# A minibinder against a bacterial AsnC-type protein

An aspartate projects from a helix of the target, a bacterial HTH asnC-type domain-containing protein, and meets the backbone of a loop in a 64-residue minibinder. Structures and outcomes here are computed rather than measured, so every statement about binding is a prediction from a modelled interface.

Target sequence: MTPLDDTDRELIALLRDDGRATVAALAARLKVARGTVQNRMARLQREGVIVGYTVRLKPQIEAHRIRALMNIAVDGNGGDAVLKALRGHPHVTALYTTNGRWDIVAELQAESLEAFDRVLSAIRLISGIASSETSLLLSIHKL

Starting binder: SMKEELRRILRRALRVGLLNEAAPALLAVIDKLSEEDAKAWAKDFEEYTREQERARGGGPAESQ

Modelled complex:
């Protein structure tokens, strides 16, 4: 992977602010040729530095989603199987290993009560989970 | 209040075998919900119930 230079880092920062910025606007802001921007963007995507683009939603829309964090303790060496099952689940939006009395933390997000119920039911069936604790995320005080 | 309405709805769902994981989780935090969230979740369940009634061909009338 080619090391990032200052132009690459500034290009990425501009794209973080506006992922739909035009090549012309990016070139003007970076004070480089449009071709340079195109080549840099193509390289960053090809090398996997830029993995994709997404949208940010108004907080009011996101405030109606059901969000939860689940702490999971696994049986013995069952962690890899549990992580594999959770990684494949469409409503698991983040997944971490951790230290302390818990082994895995999963962030859950569902857009309906039925979807949330399905997620919890599916996790209950995963072999290797010794215990779990789910905390619903109610109010957002900082993003 | 919307919280009391939601509580009634969630308990009814559990009695008929719906939302078996989601309803207990929501009931545990219902007093901390805003009225807006309670309204949104009550509406969500109402829509789900209509879909389940259609799928079952007009489920049983309330007998109590």
């Amino acid at each position: 992977m080619t090391p990032l230079d200052d132009t690459d880092r500034e290009l990425i920062a501009l794209l973080r602010d506006d992922g739909r910025a035009t090549v012309a606007a990016l070139a003007a802001r970076l004070k480089v040729a449009r071709g340079t921007v195109q080549n840099r963007m193509a390289r960053l995507q090809r090398e996997g530095v830029i993995v994709g683009y997404t949208v940010r939603l108004k907080p009011q829309i996101e405030a109606h989603r059901i969000r939860a964090l689940m702490n999971i303790a696994v049986d013995g060496n069952g962690g890899d199987a549990v992580l594999k099952a959770l990684r494949g689940h469409p409503h698991v939006t983040a997944l971490y290993t951790t230290n302390g009395r818990w082994d895995i933390v999963a962030e859950l997000q569902a857009e309906s009560l039925e979807a949330f119920d399905r997620v919890l039911s599916a996790i209950r069936l995963i072999s290797g989970i010794a215990s779990s604790e789910t905390s619903l995320l109610l109010s957002i005080h900082k993003l | 209040s919307m919280k009391e309405e939601l509580r009634r709805i969630l308990r009814r769902a559990l009695r008929v075998g719906l939302l078996n994981e989601a309803a207990p989780a929501l009931l545990a935090v219902i007093d901390k919900l805003s009225e807006e969230d309670a309204k949104a979740w009550a509406k969500d369940f109402e829509e789900y119930t209509r879909e389940q009634e259609r799928a079952r061909g007009g489920g049983p009338a309330e007998s109590q």

That aspartate is Asp117, and it hydrogen-bonds to the main chain of binder Asn20, Glu21 and Ala22. The binder's second helix runs across target Phe116, Leu113 and Leu138, while its third lies against His64, Ile66 and the stretch from Ser112 to Glu114. Each trial makes one swap in the parent sequence, meaning the best binder so far, and is judged against it.

## The third helix

Carrying tyrosine 48 to arginine, the binder is predicted to bind less well than the parent sequence. Tyr48 rests against target Glu114, so one might expect arginine to form a salt bridge, but the variant has no reliable placement on the target. Perhaps the ring's flat surface is worth more here than a complementary charge.

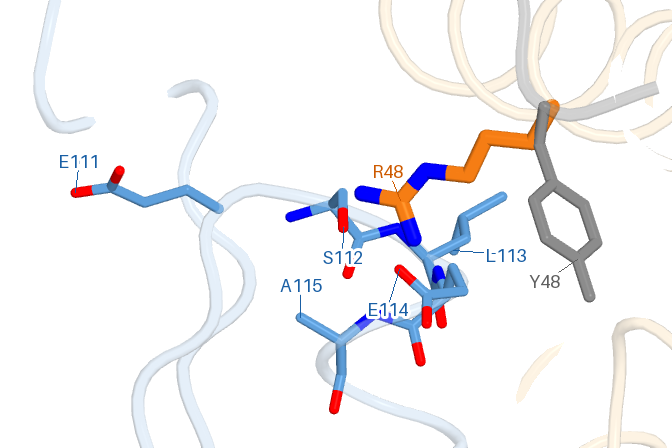
Tyrosine 48 (gray, old) to arginine (orange, new), overlaid on the parent's pose, with target residues Glu111 to Ala115 in blue. Throughout, dashed lines are the polar contacts of just the one model drawn; the text goes by what most predictions agree on, which may be fewer bonds.

Glutamate 36 to histidine likely makes a looser binder in the model. Glu36 has no persistent partner on the target, and the variant's position is uncertain, so the contacts leave this loss unexplained.

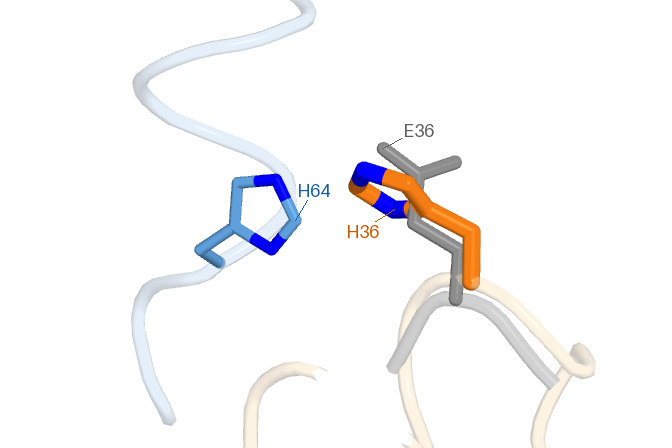
Glutamate 36 to histidine, overlaid on the parent's pose near target His64.

As a result of phenylalanine 45 to methionine, predicted affinity is lost. Phe45 only grazes target Leu113, and the methionine variant finds no convincing binding geometry. The cause may lie within the binder itself.

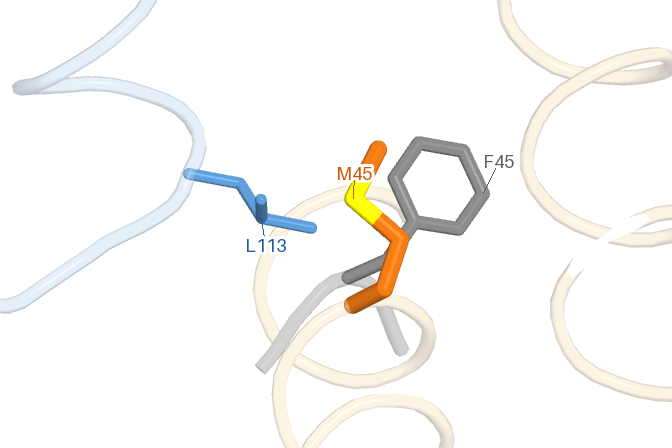
Phenylalanine 45 to methionine, overlaid on the parent's pose beside target Leu113.

The outcome of aspartate 37 to glutamine is a computed gain in binding. Asp37 hardly reaches target Leu138, whereas the longer, neutral glutamine hydrogen-bonds to its backbone. Binder Trp41 also gains hydrogen bonds to the main chain of target Ala63 and His64, and binder Leu19 settles against Asp117. An amide can donate a hydrogen bond where a carboxylate cannot, which may help seat the helix. Gln37 joins the parent sequence.

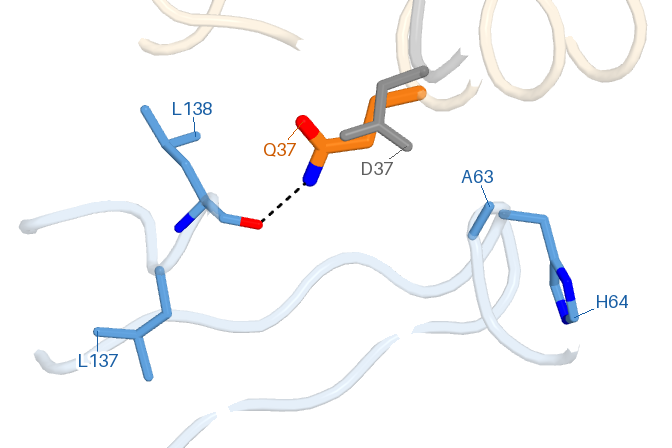
Aspartate 37 to glutamine, with target Ala63, His64, Leu137 and Leu138.

Owing to glutamine 37 to isoleucine, the modelled complex weakens sharply. Isoleucine's side chain cannot make the hydrogen bond to target Leu138, and the binder no longer docks convincingly. Branching close to the backbone may also sit poorly in this helix.

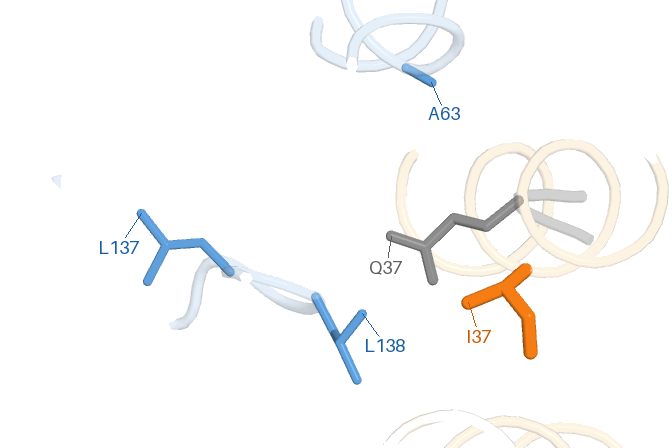
Glutamine 37 to isoleucine, with target Ala63, Leu137 and Leu138.

## The loop and the second helix

With glutamate 21 to valine, the binder is impaired in predicted binding. The backbone bond to target Asp117 survives, as does contact with Leu120 and Ser121, but the salt bridge to Arg124 becomes simple packing. Losing that charge pair is a plausible cost. Farther away, binder Leu26 leaves target Leu136 and binder Trp41 loses its hydrogen bonds, which may contribute too.

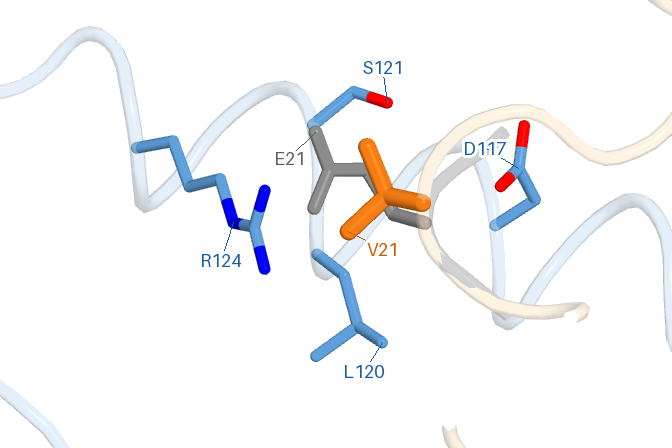
Glutamate 21 to valine, with target Asp117, Leu120, Ser121 and Arg124.

Alanine 22 to threonine is expected to loosen binding relative to the parent sequence. Ala22 lies against target Phe116 and Asp117 while its backbone bonds to the aspartate. The variant cannot be placed with any certainty, and a branched side chain may be hard to accommodate in this background.

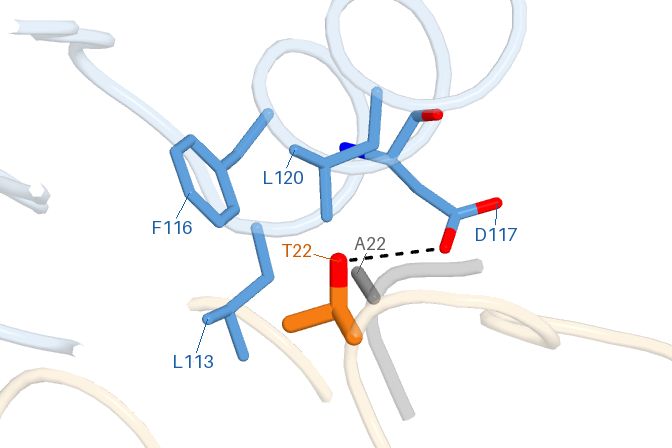
Alanine 22 to threonine, with target Leu113, Phe116, Asp117 and Leu120.

As a result of leucine 26 to methionine, computed affinity falls. Methionine keeps leucine's contacts with target Leu113 and Leu136 and extends to Ile66 and Phe116. Meanwhile binder Trp41 loses its bonds to target Ala63 and His64 and its contact with Leu113. The longer chain seems to gain its new contacts at a neighbour's expense.

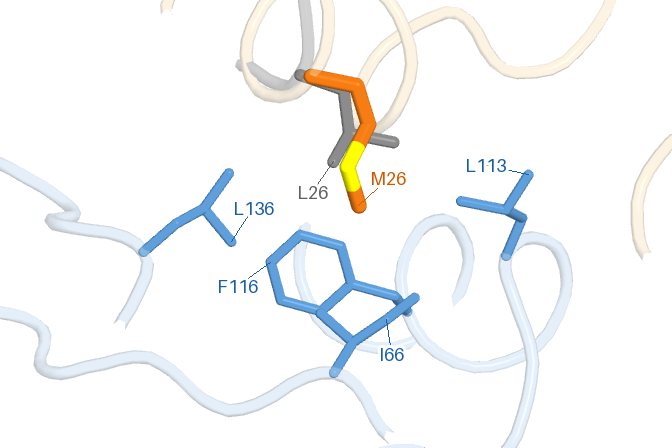
Leucine 26 to methionine, with target Ile66, Leu113, Phe116 and Leu136.

The outcome of leucine 19 to lysine is a large predicted loss of binding. Leu19 nestles among target Leu113, Glu114 and Asp117. Those acids might seem to invite lysine, yet the variant has no dependable pose, suggesting that the spot needs nonpolar bulk more than charge.

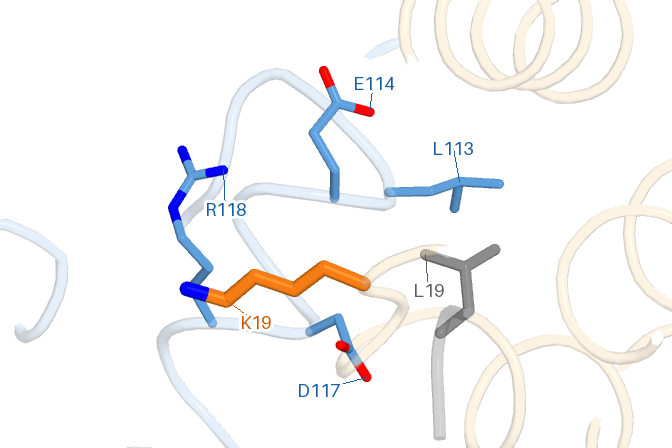
Leucine 19 to lysine, overlaid on the parent's pose, with target Leu113, Glu114, Asp117 and Arg118.

With valine 29 to isoleucine, the modelled complex holds about as well as before. Val29 touches target Leu136 and Leu138, while isoleucine keeps only Leu136. This hydrophobic patch apparently allows some latitude, and valine stays.

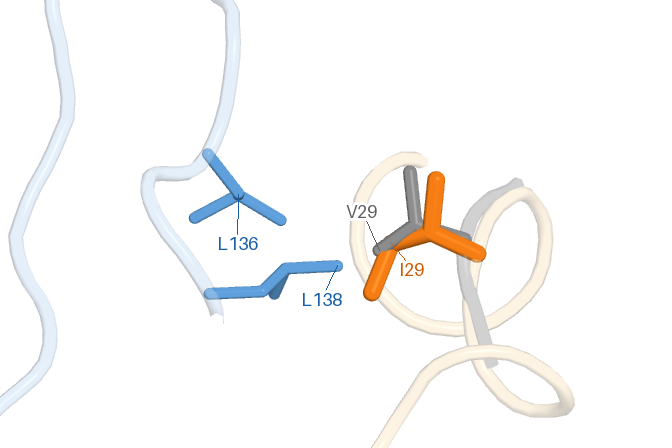
Valine 29 to isoleucine, with target Leu136 and Leu138.

Carrying leucine 19 to alanine, the binder is predicted to be severely impaired. A methyl group cannot span target Leu113, Glu114 and Asp117 as leucine does, and no trustworthy pose emerges. Since alanine adds no charge, lost packing alone seems enough to do the damage.

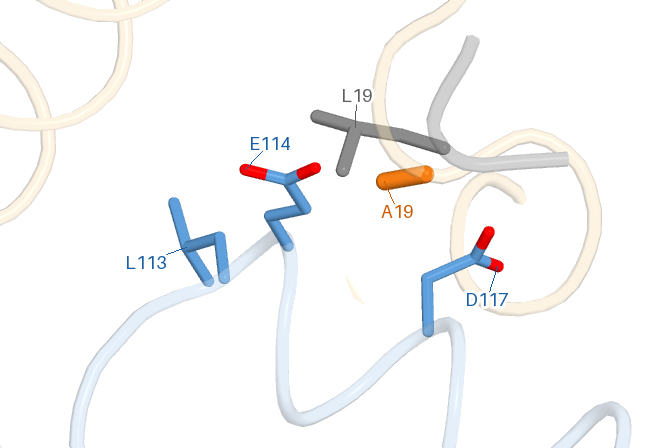
Leucine 19 to alanine, with target Leu113, Glu114 and Asp117.

Alanine 25 to leucine likely gives a tighter binder, as modelled. Ala25 just brushes target Leu136, but leucine reaches Phe116 on the target helix and Thr134 on the strand. It probably fills space between them, outweighing the contact that binder Val29 loses with Leu136. Leu25 is carried forward.

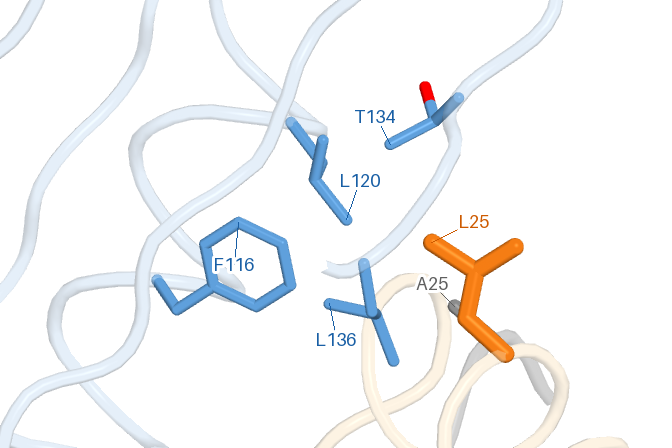
Alanine 25 to leucine, with target Phe116, Leu120, Thr134 and Leu136.

As a result of leucine 19 to asparagine, much predicted affinity is lost. Asparagine only skims target Leu113 and Asp117 and drops Glu114. Binder Trp41 loses its bond to Ala63 and its contact with Leu113, although binder Val29 regains Leu136. Asparagine roughly resembles leucine in shape, so hydrophobic character appears to matter as well.

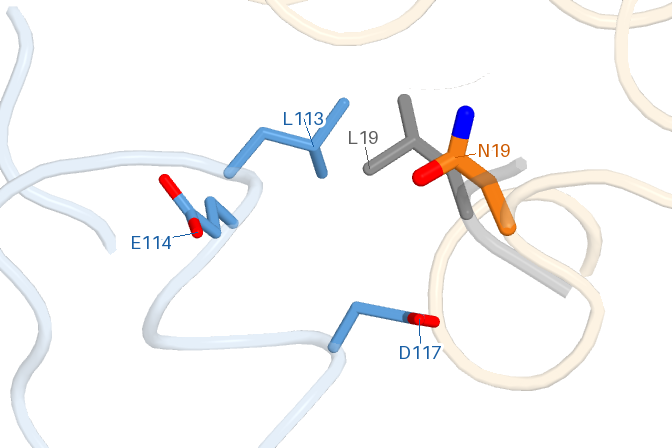
Leucine 19 to asparagine, with target Leu113, Glu114 and Asp117.

## The tail and the third helix

The outcome of proline 60 to serine is no real change in computed binding. Neither residue makes lasting contact with the target from the binder's tail, which fits the indifference. Proline stays.

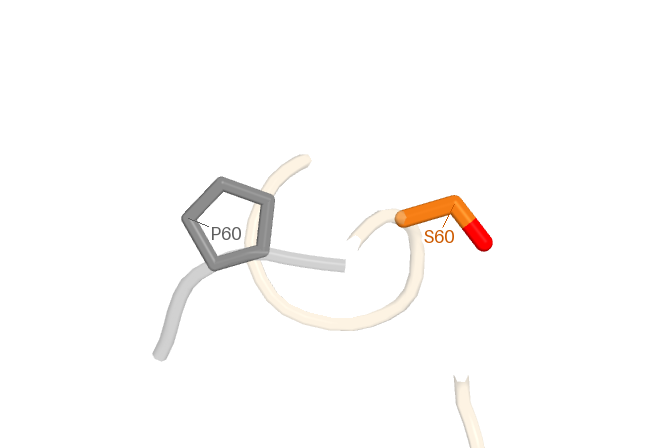
Proline 60 to serine, with the parent overlaid on the new pose and no target residue close enough to draw.

Owing to glutamine 37 to phenylalanine, the complex is predicted to weaken greatly. The ring offers no hydrogen bond to the backbone of target Leu138, and the binder's placement becomes unreliable. As with isoleucine, hydrophobic bulk seems a poor substitute for the amide.

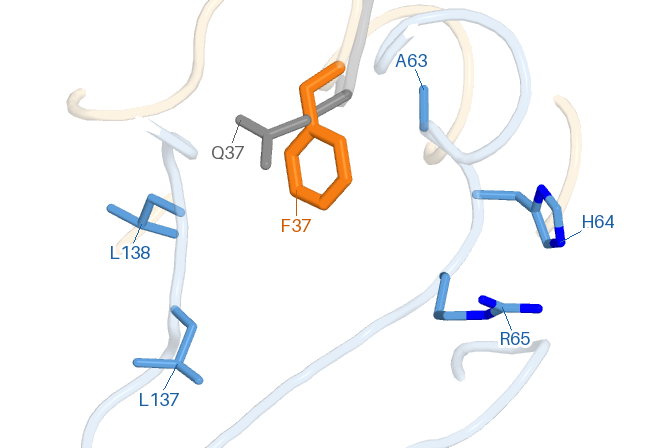
Glutamine 37 to phenylalanine, overlaid on the parent's pose, with target Ala63, His64, Arg65, Leu137 and Leu138.

Carrying phenylalanine 45 to alanine, the binder improves on the parent sequence in predicted binding. Both side chains make only glancing contact with target Leu113, and the differences lie elsewhere. Binder Leu25 gains target Leu136, and binder Asp44 closes against Leu113 as Trp41 leaves it. Removing the ring may let the helices settle in a way the still bulky methionine does not, though that swap belongs to an earlier parent sequence. Ala45 is kept.

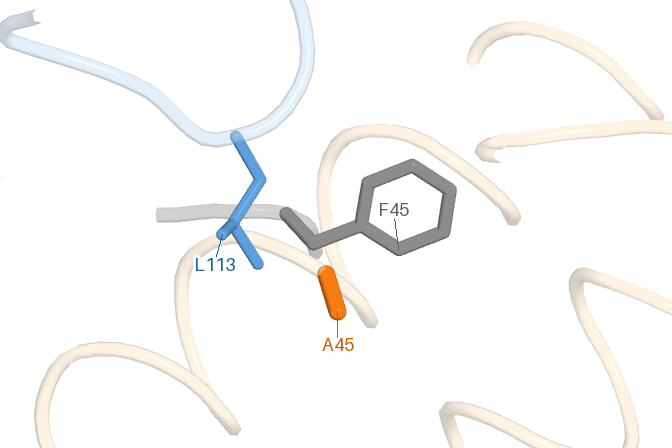
Phenylalanine 45 to alanine, beside target Leu113.

Glutamine 37 to methionine is expected to make a far looser binder. Methionine has similar reach and flexibility but lacks the amide that bonds to target Leu138, and the variant has no well-defined pose. This points to polar chemistry, more than shape, as the requirement here.

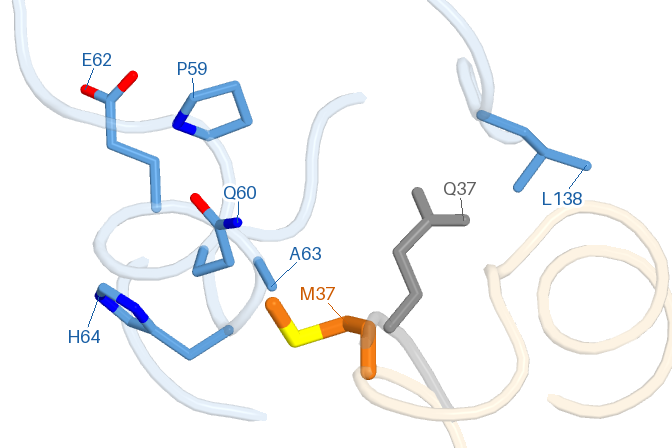
Glutamine 37 to methionine, overlaid on the parent's pose, with target residues including Glu62, Ala63, His64 and Leu138.

## Around target Asp117

As a result of leucine 19 to lysine, now alongside Leu25 and Ala45, computed affinity drops steeply. Leucine's close fit against target Leu113 and Asp117 gives way to faint contact with Asp117 and Ser121. Binder Asn20 loses its backbone bond to Asp117, and binder Leu33 leaves Leu138. New contacts from binder Val29 to Leu136 and Gln37 to Ala63 do not compensate. Leu19 may therefore help hold the loop in register on the aspartate.

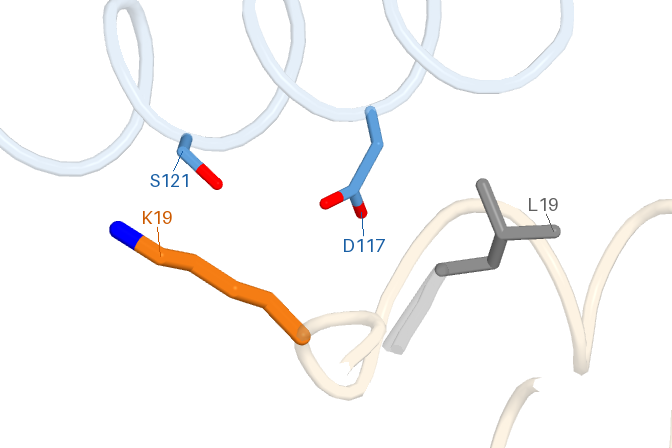
Leucine 19 to lysine, with the parent overlaid on the new pose near target Asp117 and Ser121.

With alanine 22 to threonine in this parent sequence, the modelled complex stays about as strong as before. Threonine keeps alanine's contacts and adds hydrogen bonds to the side chain and backbone of target Asp117. Binder Trp41 regains Leu113, but binder Leu25 loses Phe116, so the changes may cancel. The earlier loss from this same swap suggests that its cost depends on the surrounding sequence. Alanine stays.

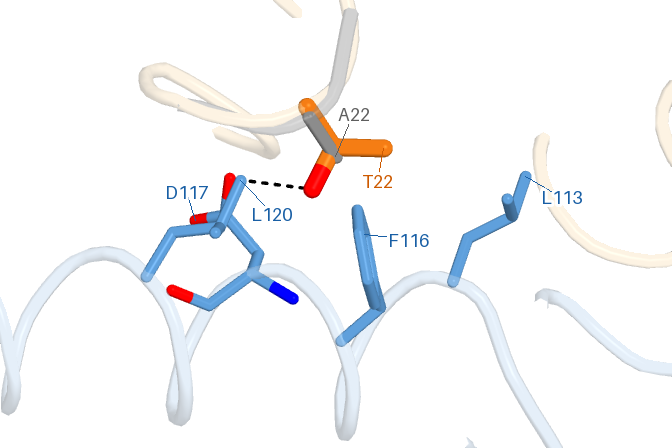
Alanine 22 to threonine, with target Leu113, Phe116, Asp117 and Leu120.

## The whole interface

The highest-ranked variant combines Leu25, Gln37 and Ala45, and is predicted to bind far better than the starting design.

Final binder: SMKEELRRILRRALRVGLLNEAAPLLLAVIDKLSEEQAKAWAKDAEEYTREQERARGGGPAESQ

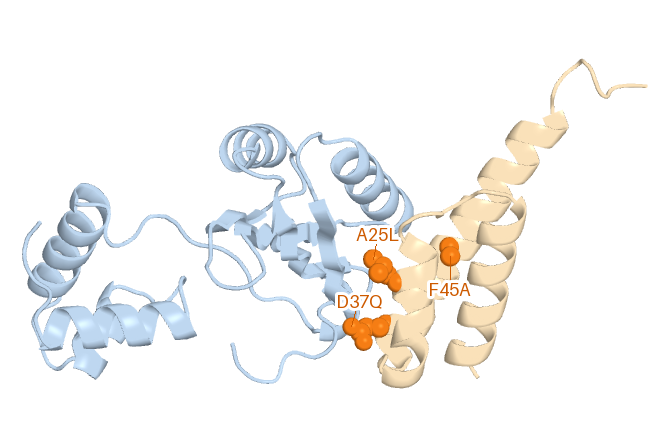
The final complex, with the target pale blue, the binder pale orange and the side chains that differ from the start as orange spheres.

The predictions favor a binder that presents the backbone of residues 20 to 22 to target Asp117, supported by leucine at 19 and by a glutamate at 21 paired with target Arg124. Alanine suits position 22, where threonine is neutral at best. Along the second helix, they favor leucines at 25 and 26 to cover target Leu113, Phe116, Thr134 and Leu136, with valine or isoleucine at 29.

On the third helix, the favored arrangement bonds side chains to the target's backbone: Gln37 to Leu138, Trp41 to Ala63 and His64, and Asp44 to Leu113, although Trp41 and Asp44 are never varied. Tyrosine is preferred at 48, glutamate at 36 and a small residue at 45.

The predictions argue most strongly against a small, polar or charged residue at binder position 19 and a hydrophobic one at 37. They also caution against adding a positive charge simply because a target acid is nearby, or adding packing at the cost of a neighbour's hydrogen bonds.